User: The target is a GIY-YIG domain-containing protein: MTINNQKSLNNELCKIKNKPPTWSLYIVQTRFGHWYTGITVDVARRIATHQAGKGAKNLKGKGPLMLIHQQQVGTKSDASKLEYAIKKLPRAKKEAYVAAFKEGVNTAEFVKS
The starting nanobody, numbered sequentially like the target, is: QVQLVESGGGLVQAGDSLRLACAASGITNFILRMGWFRQAPGKEREYIARIEVSDDSAYYADSVKGRYTISRDNAKNTAYLQMNSLKPEDTANYYCAASQWLDDRFRESEINYWGQGTQVTVSS

Computed backbone of the complex, before any changes:
């Protein structure tokens, strides 16, 4: 391992420590119309994983998939809380949440019980 | 929902350039690709170009390669089609298209949203 390789690795670690990743929430629809909710730091990469069949087991064989929704959330904790709240919603309320987000309406009320 | 509005069409002479714009209104956070199709009189609608929203990668049909450039302004949710060295054969109604498919499908039957079209007429 050369000094240049060690220096490059240290630079990557500094970037990770200095700027925590922003987590996003997304919703995809299967060919059967079912909605799947997930979170990730990189929606494009996560989409590629699903298309390659390496994503969630209950999405395997259910392509083609459509992206229904994505939004930046913030910390992993905040994204996980939102994911849990959205997953509990009945389908009609999930649809209402997405519609409200698209209209720029405050969506906090939709995910409080 | 998403609405696509084309602009920039018109009547030009052979050899001229035109820039078409497609503004996407509404919240577009599920649109993964934007692109352009055209339909010449008496012909089927044909694919021209597409751009990936995630990284601005651009792809072109062979019929326009080298003469057309697709680009995007993410802040304005607008895709552009720069058309250079226009020929009478480029006369068509030009349609903006958008896709929310996770794979790379962009065939006419797979388009999720269409604009109303803008006419380009190239006279000799």
């Amino acid at each position: 391992m050369t000094i240049n390789n060690q220096k490059s690795l240290n630079n990557e670690l500094c970037k990770i420590k200095n700027k925590p990743p922003t987590w996003s929430l997304y919703i995809v629809q299967t060919r059967f119309g079912h909605w799947y909710t997930g979170i990730t730091v990189d929606v494009a990469r996560r989409i590629a994983t699903h298309q390659a069949g390496k994503g969630a087991k209950n999405l395997k064989g259910k392509g083609p998939l459509m992206l229904i929704h994505q939004q930046q959330v913030g910390t992993k904790s905040d994204a996980s809380k939102l994911e849990y709240a959205i997953k509990k919603l009945p389908r009609a309320k999930k649809e209402a949440y997405v519609a409200a987000f698209k209209e720029g309406v405050n969506t906090a009320e939709f995910v409080k019980s | 929902q998403v609405q696509l509005v084309e602009s920039g069409g018109g009547l030009v002479q052979a050899g001229d350039s035109l820039r078409l714009a497609c503004a996407a209104s509404g919240i577009t956070n599920f649109i993964l690709r934007m692109g352009w199709f055209r339909q010449a009189p008496g012909k089927e609608r044909e694919y021209i170009a597409r751009i990936e929203v995630s990284d601005d990668s651009a792809y072109y049909a062979d019929s326009v390669k080298g003469r057309y450039t697709i680009s995007r302004d993410n802040a304005k949710n607008t895709a552009y089609l720069q058309m250079n060295s226009l020929k009478p054969e480029d006369t068509a109604n030009y349609y903006c298209a958008a896709s929310q498919w996770l794979d790379d499908r962009f065939r006419e039957s797979e388009i999720n949203y269409w604009g109303q079209g803008t006419q380009v007429t190239v006279s000799s």

Model: All structures and outcomes here are computed predictions about the binding interface, not measurements.

User: Does changing the binder's Gln100 to Phe and Trp101 to Arg hurt or help binding?

Model: It hurts predicted binding badly. In the starting design, our first template, CDR3's Gln100 hydrogen-bonds to the backbone of target Leu67, and Trp101 lies against target Pro64, Leu65 and Met66. The variant has no reliable placement. Phe cannot make a side-chain hydrogen bond and Arg brings charge to a nonpolar patch, so either could be responsible.

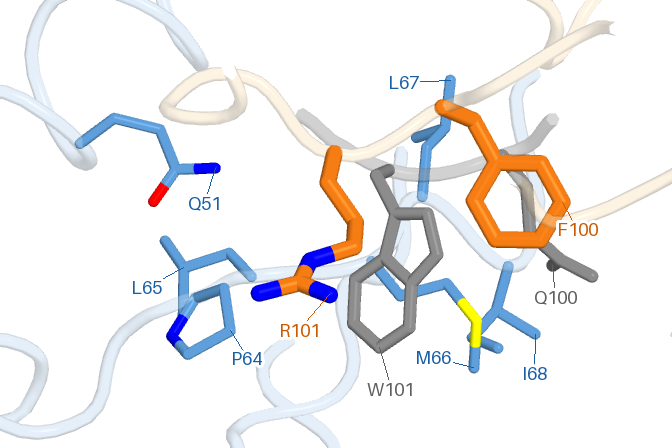
Gln100 to Phe and Trp101 to Arg near target Pro64 through Ile68, with old side chains gray, new ones orange and target residues blue. In every panel, a dashed line is a polar contact in that particular model; the discussion ignores those that don't recur across predictions.

User: Should Phe30 to Leu with Leu102 to Asn be considered a gain-of-binding variant?

Model: No, it loses heavily in predicted binding. CDR1's Phe30 touches target Leu67, Ile68 and Lys102, while the binder's Leu102 nestles among target Val28, Ile47, Gln51 and Leu65 through Leu67. No convincing complex emerges. Polar Asn probably suits that largely greasy pocket poorly, though its effect is not isolated.

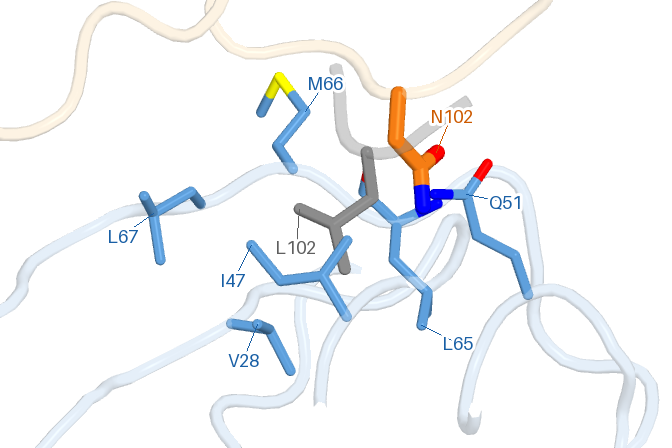
Leu102 to Asn, overlaid on the template's pose, among target Val28, Ile47, Gln51 and Leu67.

User: How does Asp103 to Tyr change binding?

Model: It sharply erodes predicted binding. Asp103, in CDR3, only grazes target Gln51 and Pro64, yet with Tyr the binder's position becomes uncertain. Such faint contacts do not explain the loss.

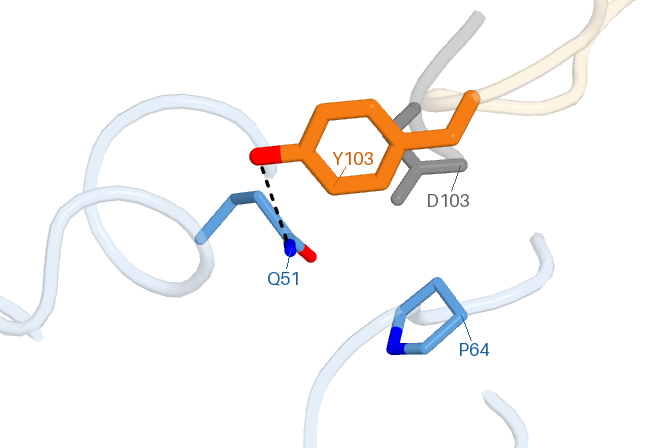
Asp103 to Tyr beside target Gln51 and Pro64.

User: Does Phe30 to Leu with Ser54 to Thr hurt or help?

Model: It helps predicted binding, and this variant becomes the template. Leu30 keeps target Leu67 and Ile68 and trades Lys102 for His69, perhaps fitting that strand better than a rigid ring. In CDR2, Thr54 rests against target Ala44, which Ser only brushed. The binder's Leu102 also gains target His50, and its Asp103 settles against Pro64. Neither substitution can take sole credit here.

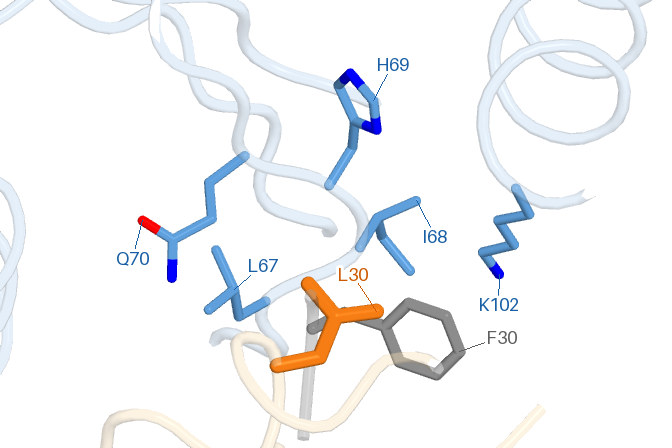
Phe30 to Leu near target Leu67, Ile68, His69 and Lys102.

User: Is Asn29 to Ser a gain-of-binding variant?

Model: No, it is predicted to lose binding. Both versions of this CDR1 residue touch target Gln70 and hydrogen-bond to it through their own backbone, so the contacts leave the loss unexplained.

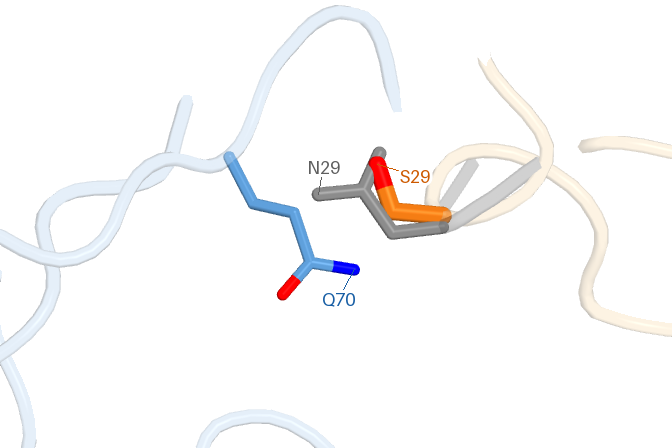
Asn29 to Ser beside target Gln70.

User: What do Thr54 to Arg and Asp55 to Pro do to binding?

Model: They greatly erode modelled binding. In the template, Thr54 meets target Ala44 and Asp55 skims target Met1, but the variant finds no dependable pose. Arg may be too bulky beside the target helix, or Pro may distort CDR2.

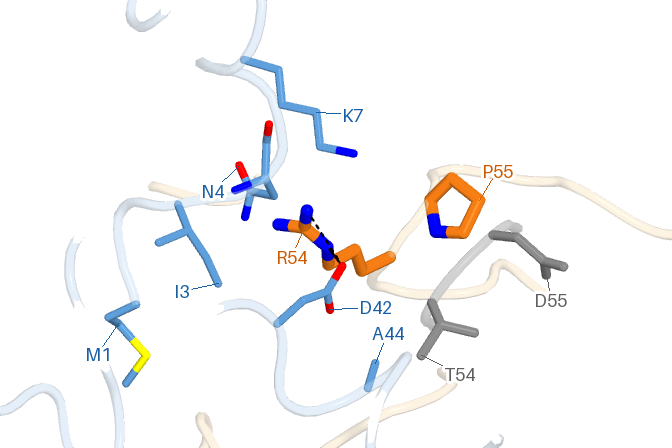
Thr54 to Arg and Asp55 to Pro near target Met1, Asp42 and Ala44.

User: Say whether Ile27 to Ala with Arg33 to Leu hurts or helps.

Model: It hurts predicted binding severely. In CDR1, Ile27 leans on target Lys102 and Arg33 hardly reaches target Gln51. The variant cannot be placed with confidence. These contacts are sparse, so altered support for the loop is one possible cause.

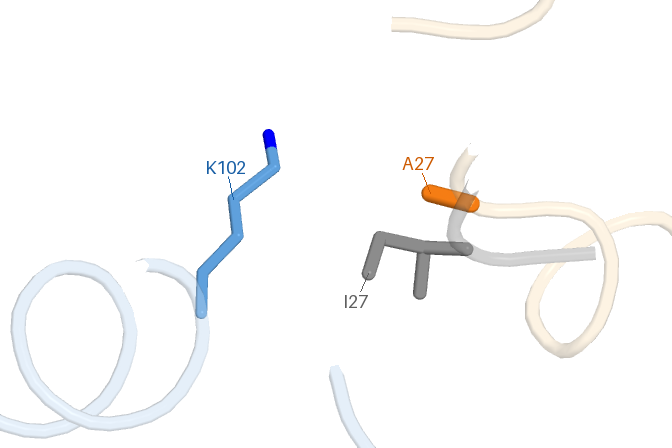
Ile27 to Ala beside target Lys102.

User: Does Asn29 to Ile with Leu30 to Tyr count as a gain?

Model: No, computed binding falls steeply. Asn29 and Leu30 line the target strand from Leu67 to Gln70, and no trustworthy pose remains once both change. A branched side chain next to a large ring may disturb how CDR1 lies there.

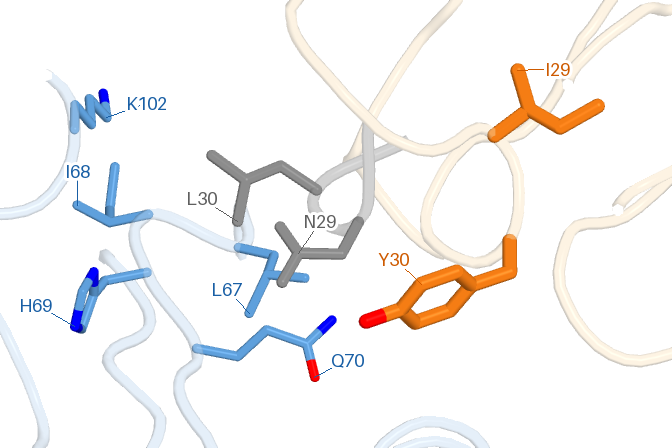
Asn29 to Ile and Leu30 to Tyr, overlaid on the template's pose, along target Leu67 through Gln70.

User: Explain briefly how Arg105 to Glu changes binding.

Model: It strongly erodes predicted binding. CDR3's Arg105 sits against target Pro64, and the Glu variant has no clear docking position. The shorter side chain may lose that contact, or the reversed charge may unsettle a loop already rich in acidic residues.

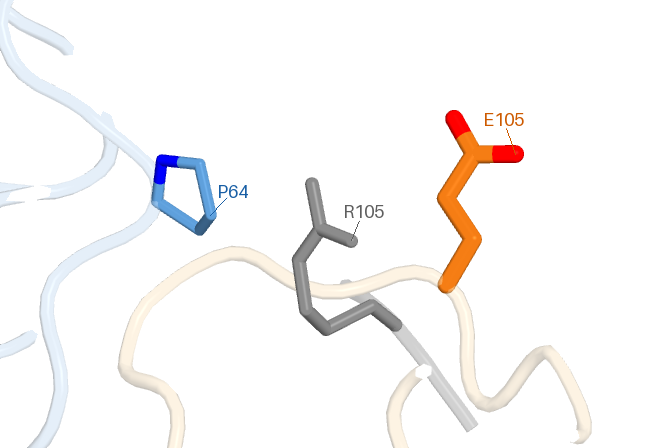
Arg105 to Glu beside target Pro64.

User: Do Leu32 to Ala and Asp103 to Arg hurt or help?

Model: They hurt greatly in the prediction. CDR1's Leu32 covers target Ile47 and Leu67, while Asp103 adjoins target Pro64. The variant's pose is unresolved. Ala probably leaves the hydrophobic patch underfilled, though the charge reversal could also contribute.

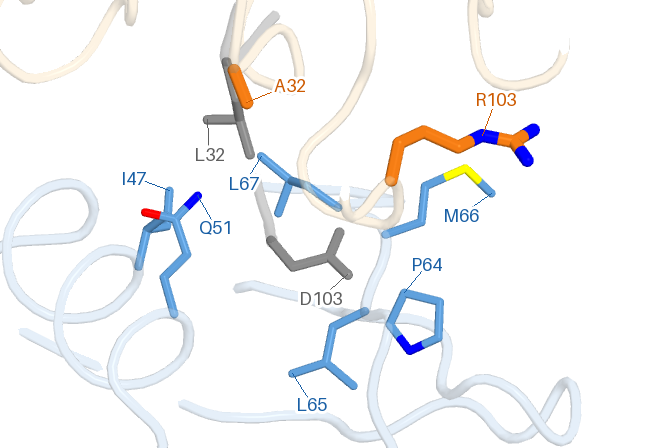
Leu32 to Ala and Asp103 to Arg, overlaid on the template's pose, near target Ile47, Pro64 and Leu67.

User: Should Arg33 to Gln with Glu110 to His be considered a gain?

Model: Yes, it gains substantially in predicted binding and becomes the template. Arg33 grazed target Gln51, whereas Gln33 has no lasting target contact. In CDR3, His110 just reaches target Pro64, where Glu had no steady partner.

The binder also shifts. Trp101 gains target Arg31, Leu102 trades target Val28 for Ala48, and Ile27 and Asn29 lose their packing against target Lys102 and Gln70, respectively. Removing these charges may let the loops seat differently, but the substitutions' separate roles are unknown.

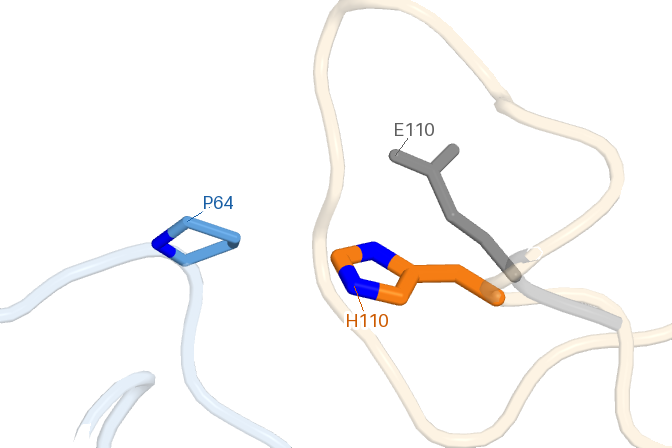
Glu110 to His beside target Pro64.

User: How does Thr54 to Ser affect binding?

Model: It boosts predicted binding, so the template returns to Ser54. Both residues touch target Ala44, while Asn29 regains its packing against target Gln70 and Trp101 loses target Arg31. Thr's extra methyl appears unnecessary, and the smaller residue may sit more easily against the helix in this pose.

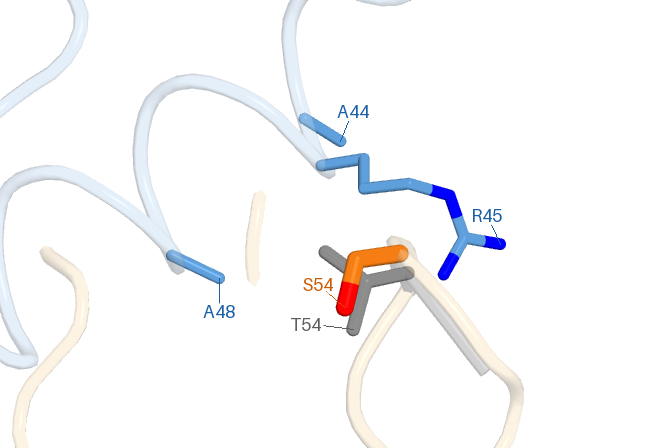
Thr54 to Ser near target Ala44, Arg45 and Ala48.

User: Does Val53 to Ile hurt or help?

Model: Neither: predicted binding is about the same, and the template keeps Val53. This CDR2 residue skims target Ala44, while the longer Ile reaches target Ile3, a contact that apparently adds little.

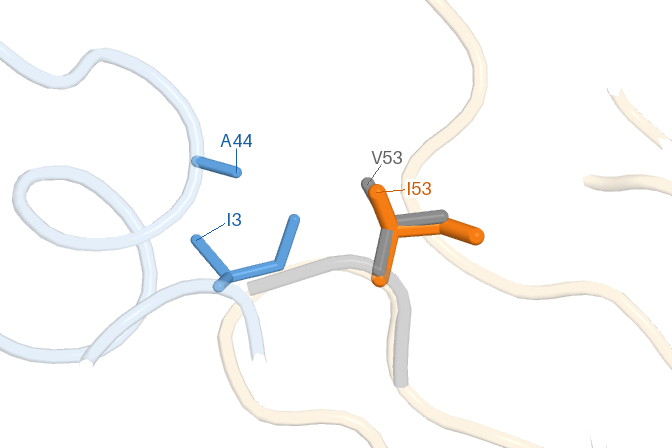
Val53 to Ile near target Ile3 and Ala44.

User: Is Leu32 to Pro with Trp101 to Phe a gain-of-binding variant?

Model: No, the predicted loss is large. Leu32 spans target Ala44, Ile47 and Leu67, and Trp101 covers target Pro64 through Met66. The variant yields no credible pose. Pro could bend CDR1, and Phe offers less surface than Trp, so either may matter.

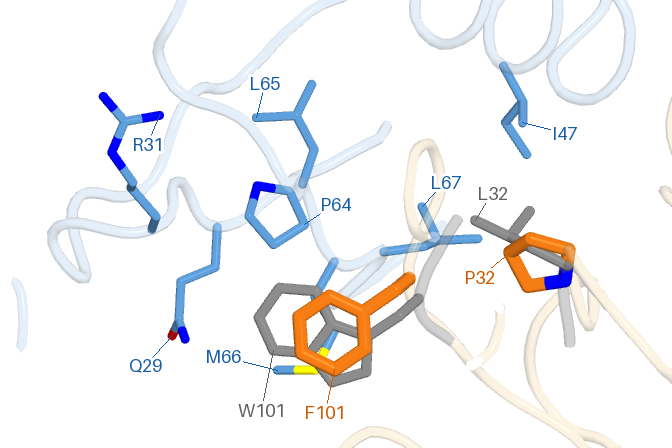
Leu32 to Pro and Trp101 to Phe near target Ile47 and Pro64 through Leu67.

User: How do Leu32 to Phe and Asp55 to Met change binding?

Model: They erode computed binding severely. Phe32 keeps target Ile47 and Leu67, but both it and Ser54 lose target Ala44, although Ile27 regains target Lys102. Neither Asp55 nor Met55 steadily touches the target. The ring may nudge the binder off the helix, though an indirect effect of Met remains possible.

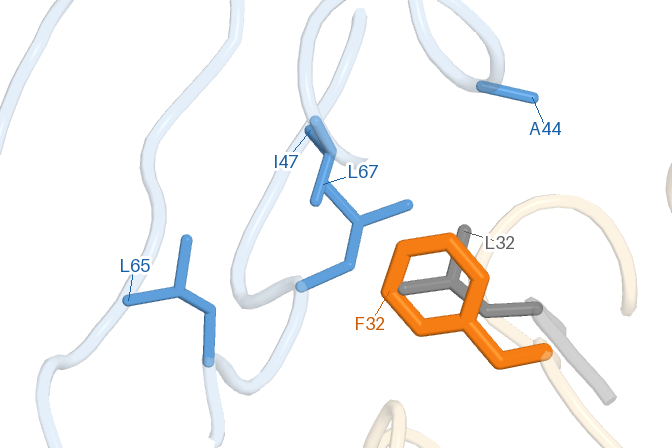
Leu32 to Phe among target Ala44, Ile47, Leu65 and Leu67.

User: Say whether Leu30 to Tyr with Leu32 to Ile hurts or helps.

Model: It hurts predicted binding badly. Tyr30 keeps Leu's partners and adds target Gln70, hydrogen-bonding to its backbone. However, Ile32 loses target Ile47, and Asn29 no longer nestles against Gln70. The new hydrogen bond seemingly cannot offset a poorer fit.

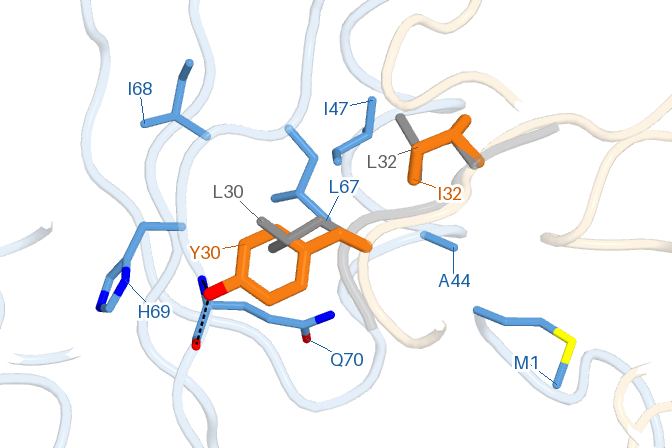
Leu30 to Tyr and Leu32 to Ile near target Ala44, Ile47 and Leu67 through Gln70.

User: Should Leu30 to Phe alone be considered a gain?

Model: No, it loses predicted binding. Phe30 keeps target Ile68 and His69 but exchanges Leu67 for Gln70. This isolates a preference for Leu in the current template, plausibly because it stays against the hydrophobic Leu67.

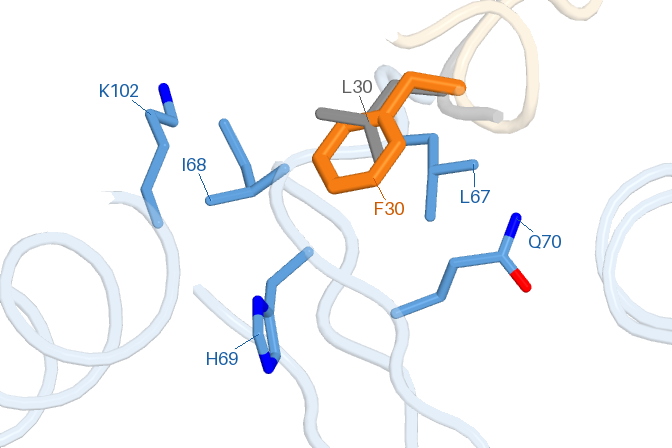
Leu30 to Phe along target Leu67 through Gln70.

User: What do Leu30 to Pro and Ser54 to Thr do to binding?

Model: They sharply erode modelled binding. Leu30 lies along target Leu67 through His69 and Ser54 meets target Ala44, but the variant lacks a reliable pose. Thr54 was compatible with docking in earlier templates, though less favorable than Ser when compared directly, so Pro distorting CDR1 is the likelier main cause.

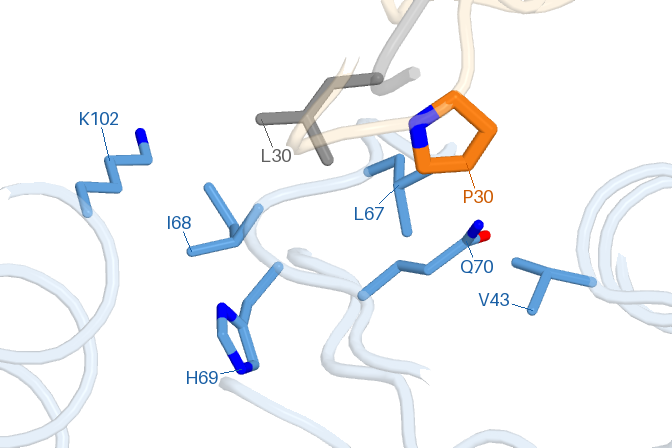
Leu30 to Pro near target Val43 and Leu67 through Gln70.

User: Which design comes out best overall?

Model: The best carries Phe30 to Leu, Arg33 to Gln and Glu110 to His. It has a confidently modelled interface and far better predicted binding than the start. Its sequence is: QVQLVESGGGLVQAGDSLRLACAASGITNLILQMGWFRQAPGKEREYIARIEVSDDSAYYADSVKGRYTISRDNAKNTAYLQMNSLKPEDTANYYCAASQWLDDRFRESHINYWGQGTQVTVSS

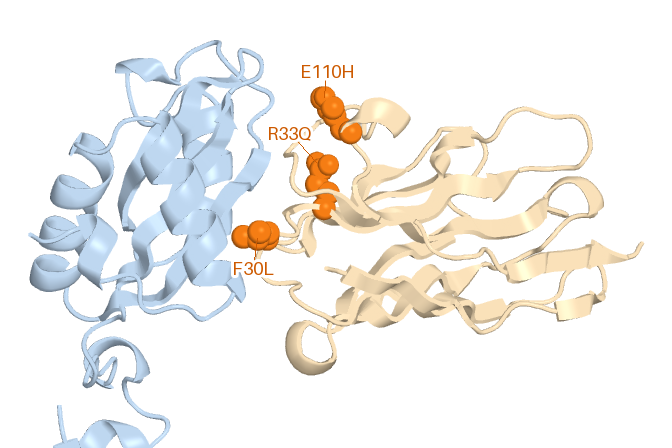
The whole final complex, with the target pale blue, the binder pale orange and side chains that differ from the start as orange spheres.

User: What does this target want from a binder?

Model: The predictions favor nonpolar coverage of the target's Pro64 to Gln70 stretch and the neighboring helix, supported by backbone hydrogen bonds. In CDR3, Gln100 pairs with the backbone of target Leu67, and Trp101 lays a broad ring over target Pro64 through Met66. Leu102 fits against target Ile47, Ala48 and Gln51 while its backbone bonds to Leu65 and Gln51. These binder residues changed only in paired substitutions, so their individual importance is inferred.

In CDR1, the predictions favor Asn29 beside target Gln70 and medium-sized aliphatic side chains at Leu30 and Leu32. In CDR2, they favor a small Ser54 against target Ala44. Gln33 and His110 are favored together, with His110 resting on target Pro64 in the final model.

They disfavor aromatic rings or Pro at binder positions 30 and 32, a smaller or differently branched residue at 32, and a polar one at 102, although most of that evidence also comes from pairs. Ser29, Tyr103 and Glu105 each lower predicted binding on their own, so the predictions favor keeping Asn, Asp and Arg there.